# Reading a minibinder's interface with Endonuclease III

An arginine in a helix of Endonuclease III offered a binder three things at once: a positive charge, a long side chain to lean against, and an accessible backbone. It marked one end of the site on this DNA repair enzyme where a 75-residue minibinder was modelled.

The target sequence: MTLAEREELFRRFQEKSPSPQTELEFSSPYTLLVAVVLSAQATDVGVNKATGPLFAVADTPAKIVALGEEKVRDYIKTIGLYRNKAKNVIALSRILLEKHGGEIPRDREALEALPGVGRKTANVVLNVAFGEETMAVDTHIFRLSNRLGLAPGKTPLEVELKLLKRIPKPYMRDAHHWLILHGRYICKARKPDCPRCFVSDLCKFKAKTTAEAAPAPKTKSKAKAKPKARAKSKAKTASKA

The starting binder: MSEYMRDFDEFREEFERLFSRLERAYRRYRREDSEEAEEELAQALNGFSKYGFDLSYPAEDLLELYEEYREYYGQ

Every structure here was computed, and each effect on binding came from a calculation, not a measurement. In each round, changes were made to the current lead, the best design so far, and judged against it.

## The fourth and second helices

Round 1 made L65I in the binder's fourth helix, where Leu65 rested against target Phe142. The change was predicted to be tolerated, and the starting design remained the current lead. In a shifted pose, the isoleucine met target Thr139 instead, perhaps trading one contact for a comparable one.

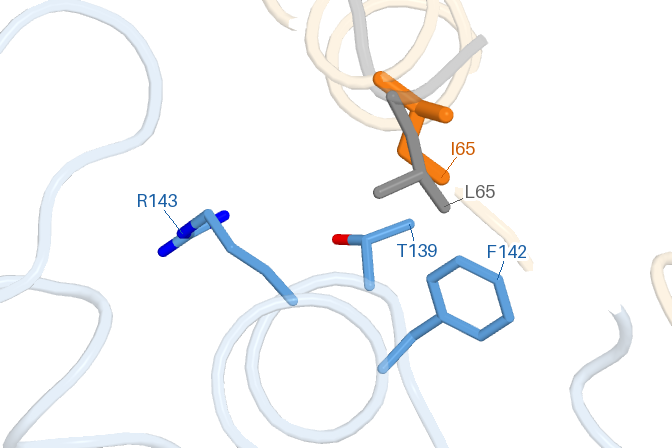
L65I beside target Thr139, Phe142 and Arg143, with the old side chain gray, the new one orange and target residues blue. In every panel, a dashed line is a polar contact in that particular model; the discussion ignores those that don't recur across predictions.

Round 2 reversed a charge with R30E, at a second-helix arginine that had no lasting target contact. This was computed to be neutral and was not kept. Glu30 found no partner either, and although the binder moved and gained contacts elsewhere, they brought no evident benefit.

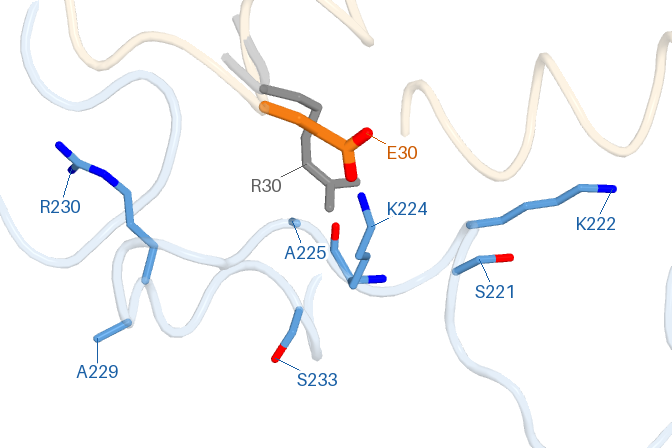
R30E with target residues including Lys222, Lys224 and Arg230.

## The target's arginines

Round 3 combined F8I/D33N/E38I/D61E. Binder Phe8 had touched target Lys154, Asp61 had touched target Thr139, and Asp33 and Glu38 had formed salt bridges with target Arg83. Glu38 also lay against target Leu81 and hydrogen-bonded to the backbone of Arg83 and Asn84. The set was predicted to be damaging and was dropped. No reliable pose emerged. Isoleucine's inability to make glutamate's polar bonds was a plausible cause, though the four changes could not be separated.

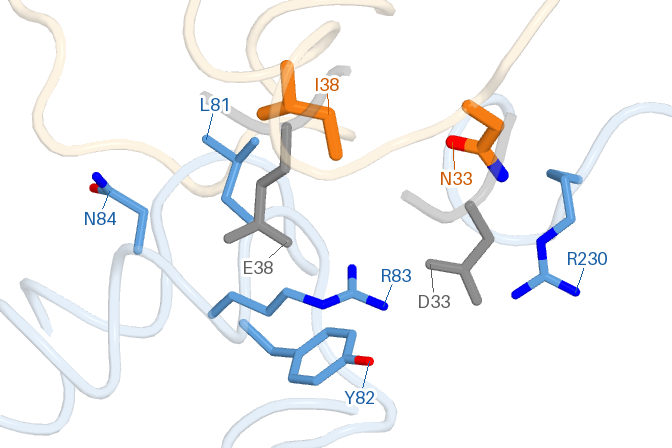
E38I and D33N overlaid on the earlier pose, near target Leu81, Tyr82, Arg83 and Asn84.

Round 4 tried S34Y/A59V/E64W/E68Y. Binder Ser34 had grazed target Arg83, the Ala59 backbone had hydrogen-bonded to target Gln41, and Glu64 and Glu68 had paired with target Arg190 and Arg147, respectively. Computed to be unfavorable, the combination was discarded. The binder could not be placed with confidence, possibly because bulky aromatics had replaced two salt-bridging acids.

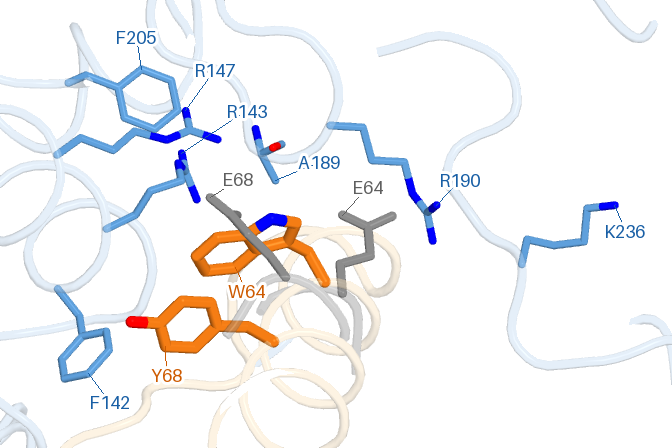
E64W and E68Y among target Arg143, Arg147, Arg190 and Phe205.

## Contacts near target Lys154 and Leu81

In round 5, F11W/Y69Q altered two marginal contacts: binder Phe11 had brushed target Lys154, and Tyr69 had brushed target Phe142, Asn146, Gly153 and Lys154. The pair was predicted to be tolerated, leaving the current lead in place. Neither new residue held a contact, suggesting that the old ones had contributed little.

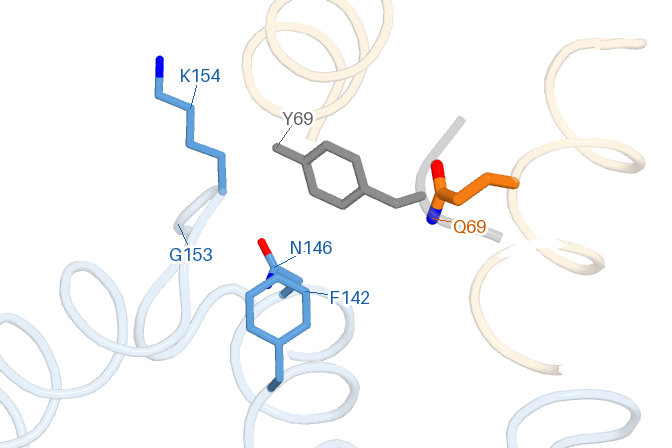
Y69Q near target Phe142, Asn146, Gly153 and Lys154.

Round 6 introduced D33G/A42V. Asp33, in a binder loop, had paired with target Arg83, while Ala42, in the third helix, had scarcely reached target Asn84. The pair was predicted to stabilize the complex greatly, and this design became the current lead. The Gly33 backbone now hydrogen-bonded to Arg83, and Val42 nestled against target Leu81 and Asn84. As the pose shifted, binder Tyr4, Asp7 and Pro58 reached target Asn146, Lys154 and Gln41, respectively, while Leu55 and Tyr57 each gave up a contact. Glycine may have eased the loop while valine filled a gap, but neither was tested alone.

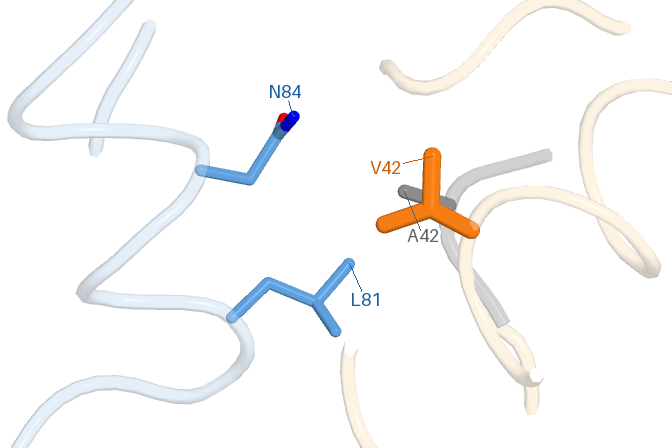
A42V beside target Leu81 and Asn84.

## The central loop and its flanks

Round 7 made S2Q/L41V/A59T/E67L. Binder Ser2 had no regular partner, Leu41 and Glu67 lay against target Leu81 and Arg190, and the Ala59 backbone bonded to target Gln41. The net effect was computed to be neutral, so nothing was carried forward. Val41 still met Leu81 and Thr59 still bonded to Gln41, which may have cushioned the fading Arg190 contact and losses at binder Val42 and Pro58.

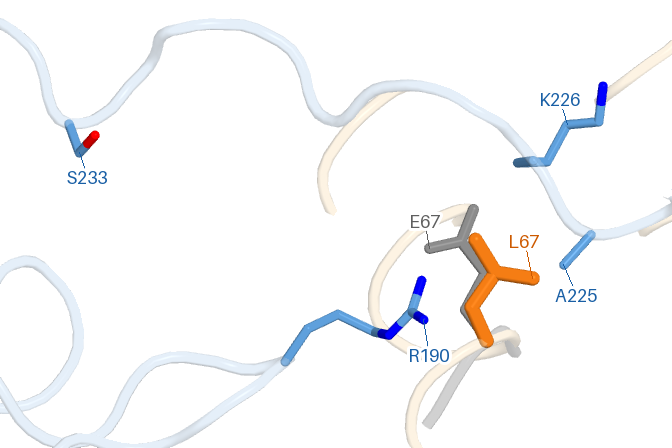
E67L with target Arg190, Ala225, Lys226 and Ser233.

Round 8 tested Y57M in the binder's central loop. Tyr57 had sat among target Lys120, Val137, Asp138 and Pro156, hydrogen-bonding to the Val137 backbone. Methionine was predicted to destabilize the complex severely and was rejected. It touched target Asp138 and Thr139 and made a backbone bond to Gln41, but the Val137 bond vanished, as did binder Ser56's backbone bond to Lys120. A flexible chain apparently could not replace a hydroxyl-tipped ring.

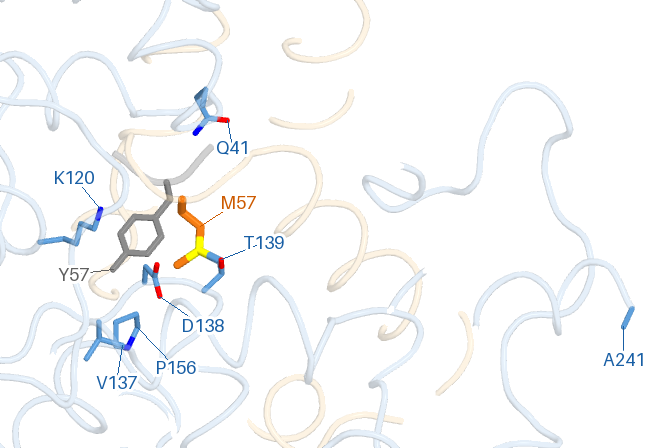
Y57M among target Gln41, Lys120, Val137, Asp138, Thr139 and Pro156.

Round 9 placed Y4I in the first helix, where Tyr4 had leaned on target Phe142 and Asn146. It was predicted to be tolerated but was not adopted. Ile4 only skimmed Phe142, so this tyrosine's packing seemed dispensable.

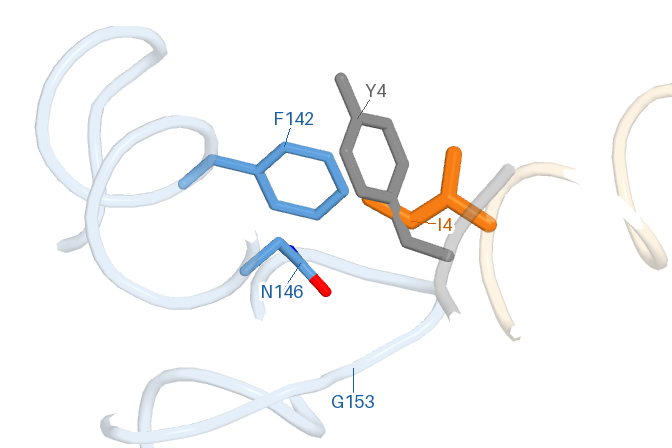
Y4I near target Phe142, Asn146 and Gly153.

Round 10 made E38A, shortening the third-helix glutamate that engaged target Leu81, the charge of Arg83 and the backbone of Arg83 and Asn84. This was computed to be highly unfavorable, and Glu38 stayed. No dependable pose remained. The likely reason was that a carboxylate could both answer the arginine's charge and accept backbone hydrogen bonds, whereas alanine, like the earlier isoleucine, could do neither.

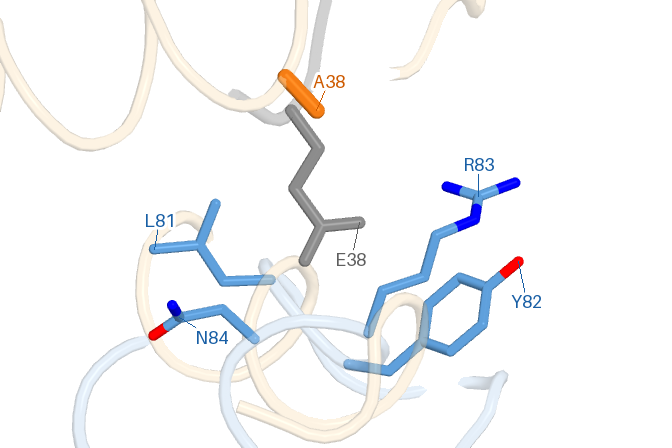
E38A overlaid on the earlier pose, beside target Leu81, Tyr82, Arg83 and Asn84.

In round 11, R30P/Y57K replaced the binder's unpartnered Arg30 and the tyrosine lodged between target Lys120 and Val137. The prediction was severely damaging, and the current lead stood. The binder's position became uncertain. Proline may have disrupted the second helix, lysine may have been repelled by Lys120, or losing the tyrosine may have sufficed.

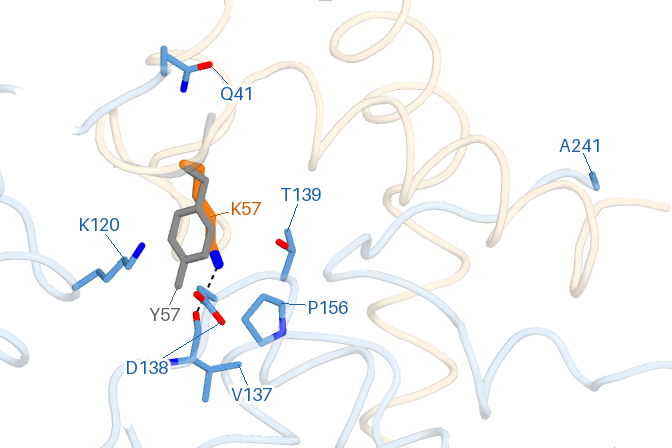
Y57K among target Gln41, Lys120, Val137, Asp138 and Pro156.

Round 12 tried D7W/P58L, where binder Asp7 had touched target Lys154 and Pro58 had touched target Gln41. Predicted to destabilize the complex greatly, the pair was set aside. There was no trustworthy pose to inspect. Removing proline might have loosened the loop carrying Tyr57, or tryptophan might have been too bulky.

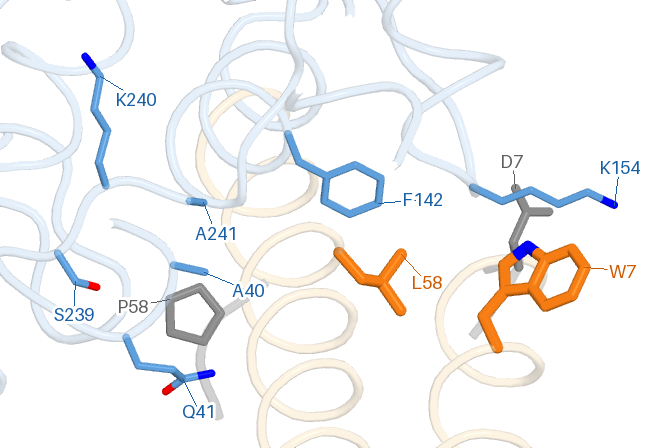
D7W and P58L overlaid on the earlier pose, with target Ala40, Gln41, Phe142 and Lys154.

Round 13 made Y57N, again replacing the ring that contacted target Lys120, Val137, Asp138 and Pro156. The change was computed to be strongly unfavorable and was not kept. Asn57 touched target Thr139 and bonded through its backbone to Gln41, but lost all of the tyrosine's partners. Together with methionine, it suggested that neither polarity nor hydrophobic bulk alone satisfied this pocket.

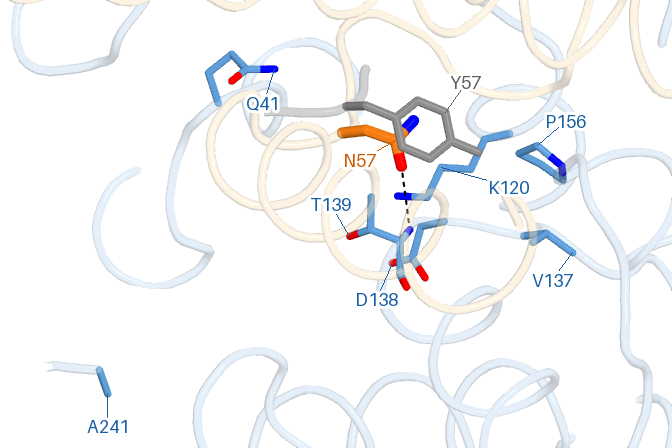
Y57N among target Gln41, Lys120, Val137, Asp138, Thr139 and Pro156.

## The first and third helices

Round 14 tested D7L, at the first-helix aspartate lying against target Lys154. It was predicted to be advantageous and entered the current lead. Leu7 kept that contact, and in a shifted pose binder Ser2 and Glu3 engaged target Asn146, with Glu3 also reaching Gly153, although binder Tyr72 lost contacts. The aspartate had shown no salt bridge, so leucine may have better suited the lysine's hydrocarbon stem.

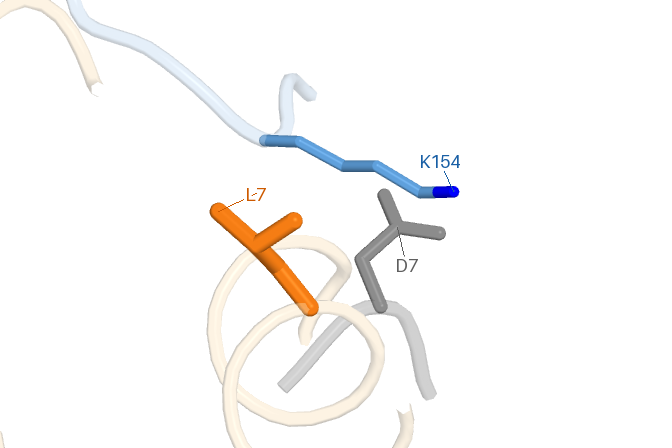
D7L beside target Lys154.

Round 15 combined E3A/L7M/F11N/N46Q. Binder Glu3 had touched target Pro152, Gly153 and Lys154 and made a backbone bond to Asn146. Leu7 lay on Lys154, while Phe11 and Asn46 had no persistent partners. The set was computed to be favorable, and all four changes were kept. Ala3 retained Gly153 and Lys154, and Met7 stayed on Lys154. Elsewhere, binder Tyr57 regained target Thr139 and Tyr72 met target Phe205 and Ala207, while Glu71 lost a salt bridge to target Arg190. Better overall seating was a possible explanation, but no single change could be credited.

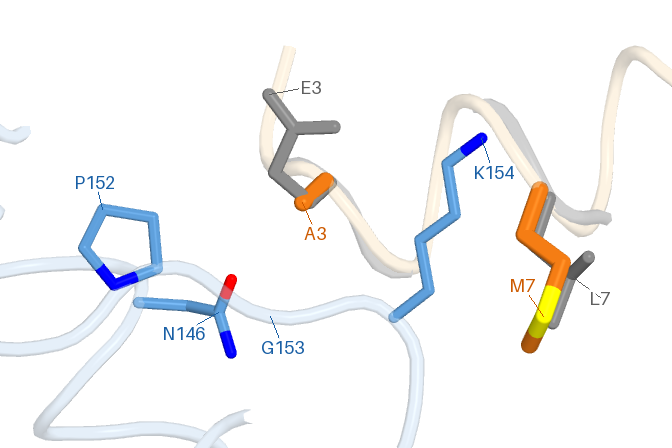
E3A and L7M near target Asn146, Pro152, Gly153 and Lys154.

Round 16 made V42M at the third-helix valine touching target Leu81 and Asn84. It was predicted to be tolerated, and valine was retained. Methionine reached the same partners, so its extra length apparently added nothing.

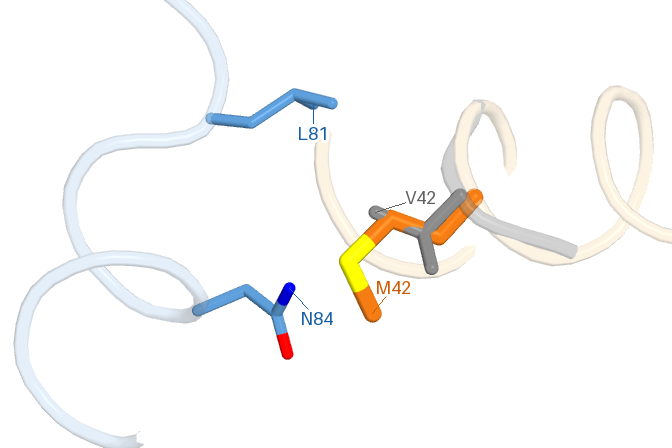
V42M beside target Leu81 and Asn84.

## The whole interface

The best design came from round 15. Relative to the start it carried E3A/D7M/F11N/D33G/A42V/N46Q, a combination computed to be far more favorable.

Its sequence: MSAYMRMFDENREEFERLFSRLERAYRRYRREGSEEAEEELVQALQGFSKYGFDLSYPAEDLLELYEEYREYYGQ

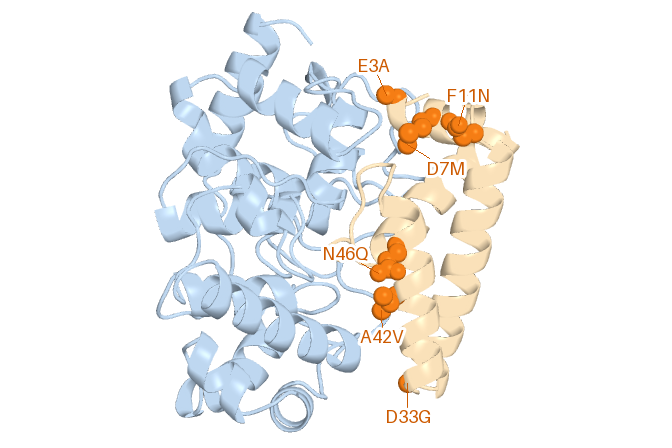
The final complex, with the target pale blue, the binder pale orange and side chains that differ from the start as orange spheres.

The predictions favored two anchors on the binder. One was a glutamate at position 38, meeting target Arg83 and the neighboring backbone. The other was a tyrosine at 57, fitting among target Lys120, Val137, Asp138 and Pro156 and bonding to the Val137 backbone. Around these, they favored glycine at 33 together with valine or methionine at 42, and leucine or methionine at 7 against target Lys154. Binder positions 4 and 65 accepted isoleucine without benefit.

The predictions argued most clearly against removing the carboxylate at 38 or the phenol ring at 57. With less certainty, because these changes came in groups, they also discouraged proline in the second helix, replacing Pro58, tryptophan at 7, and large aromatics in place of Glu64 and Glu68.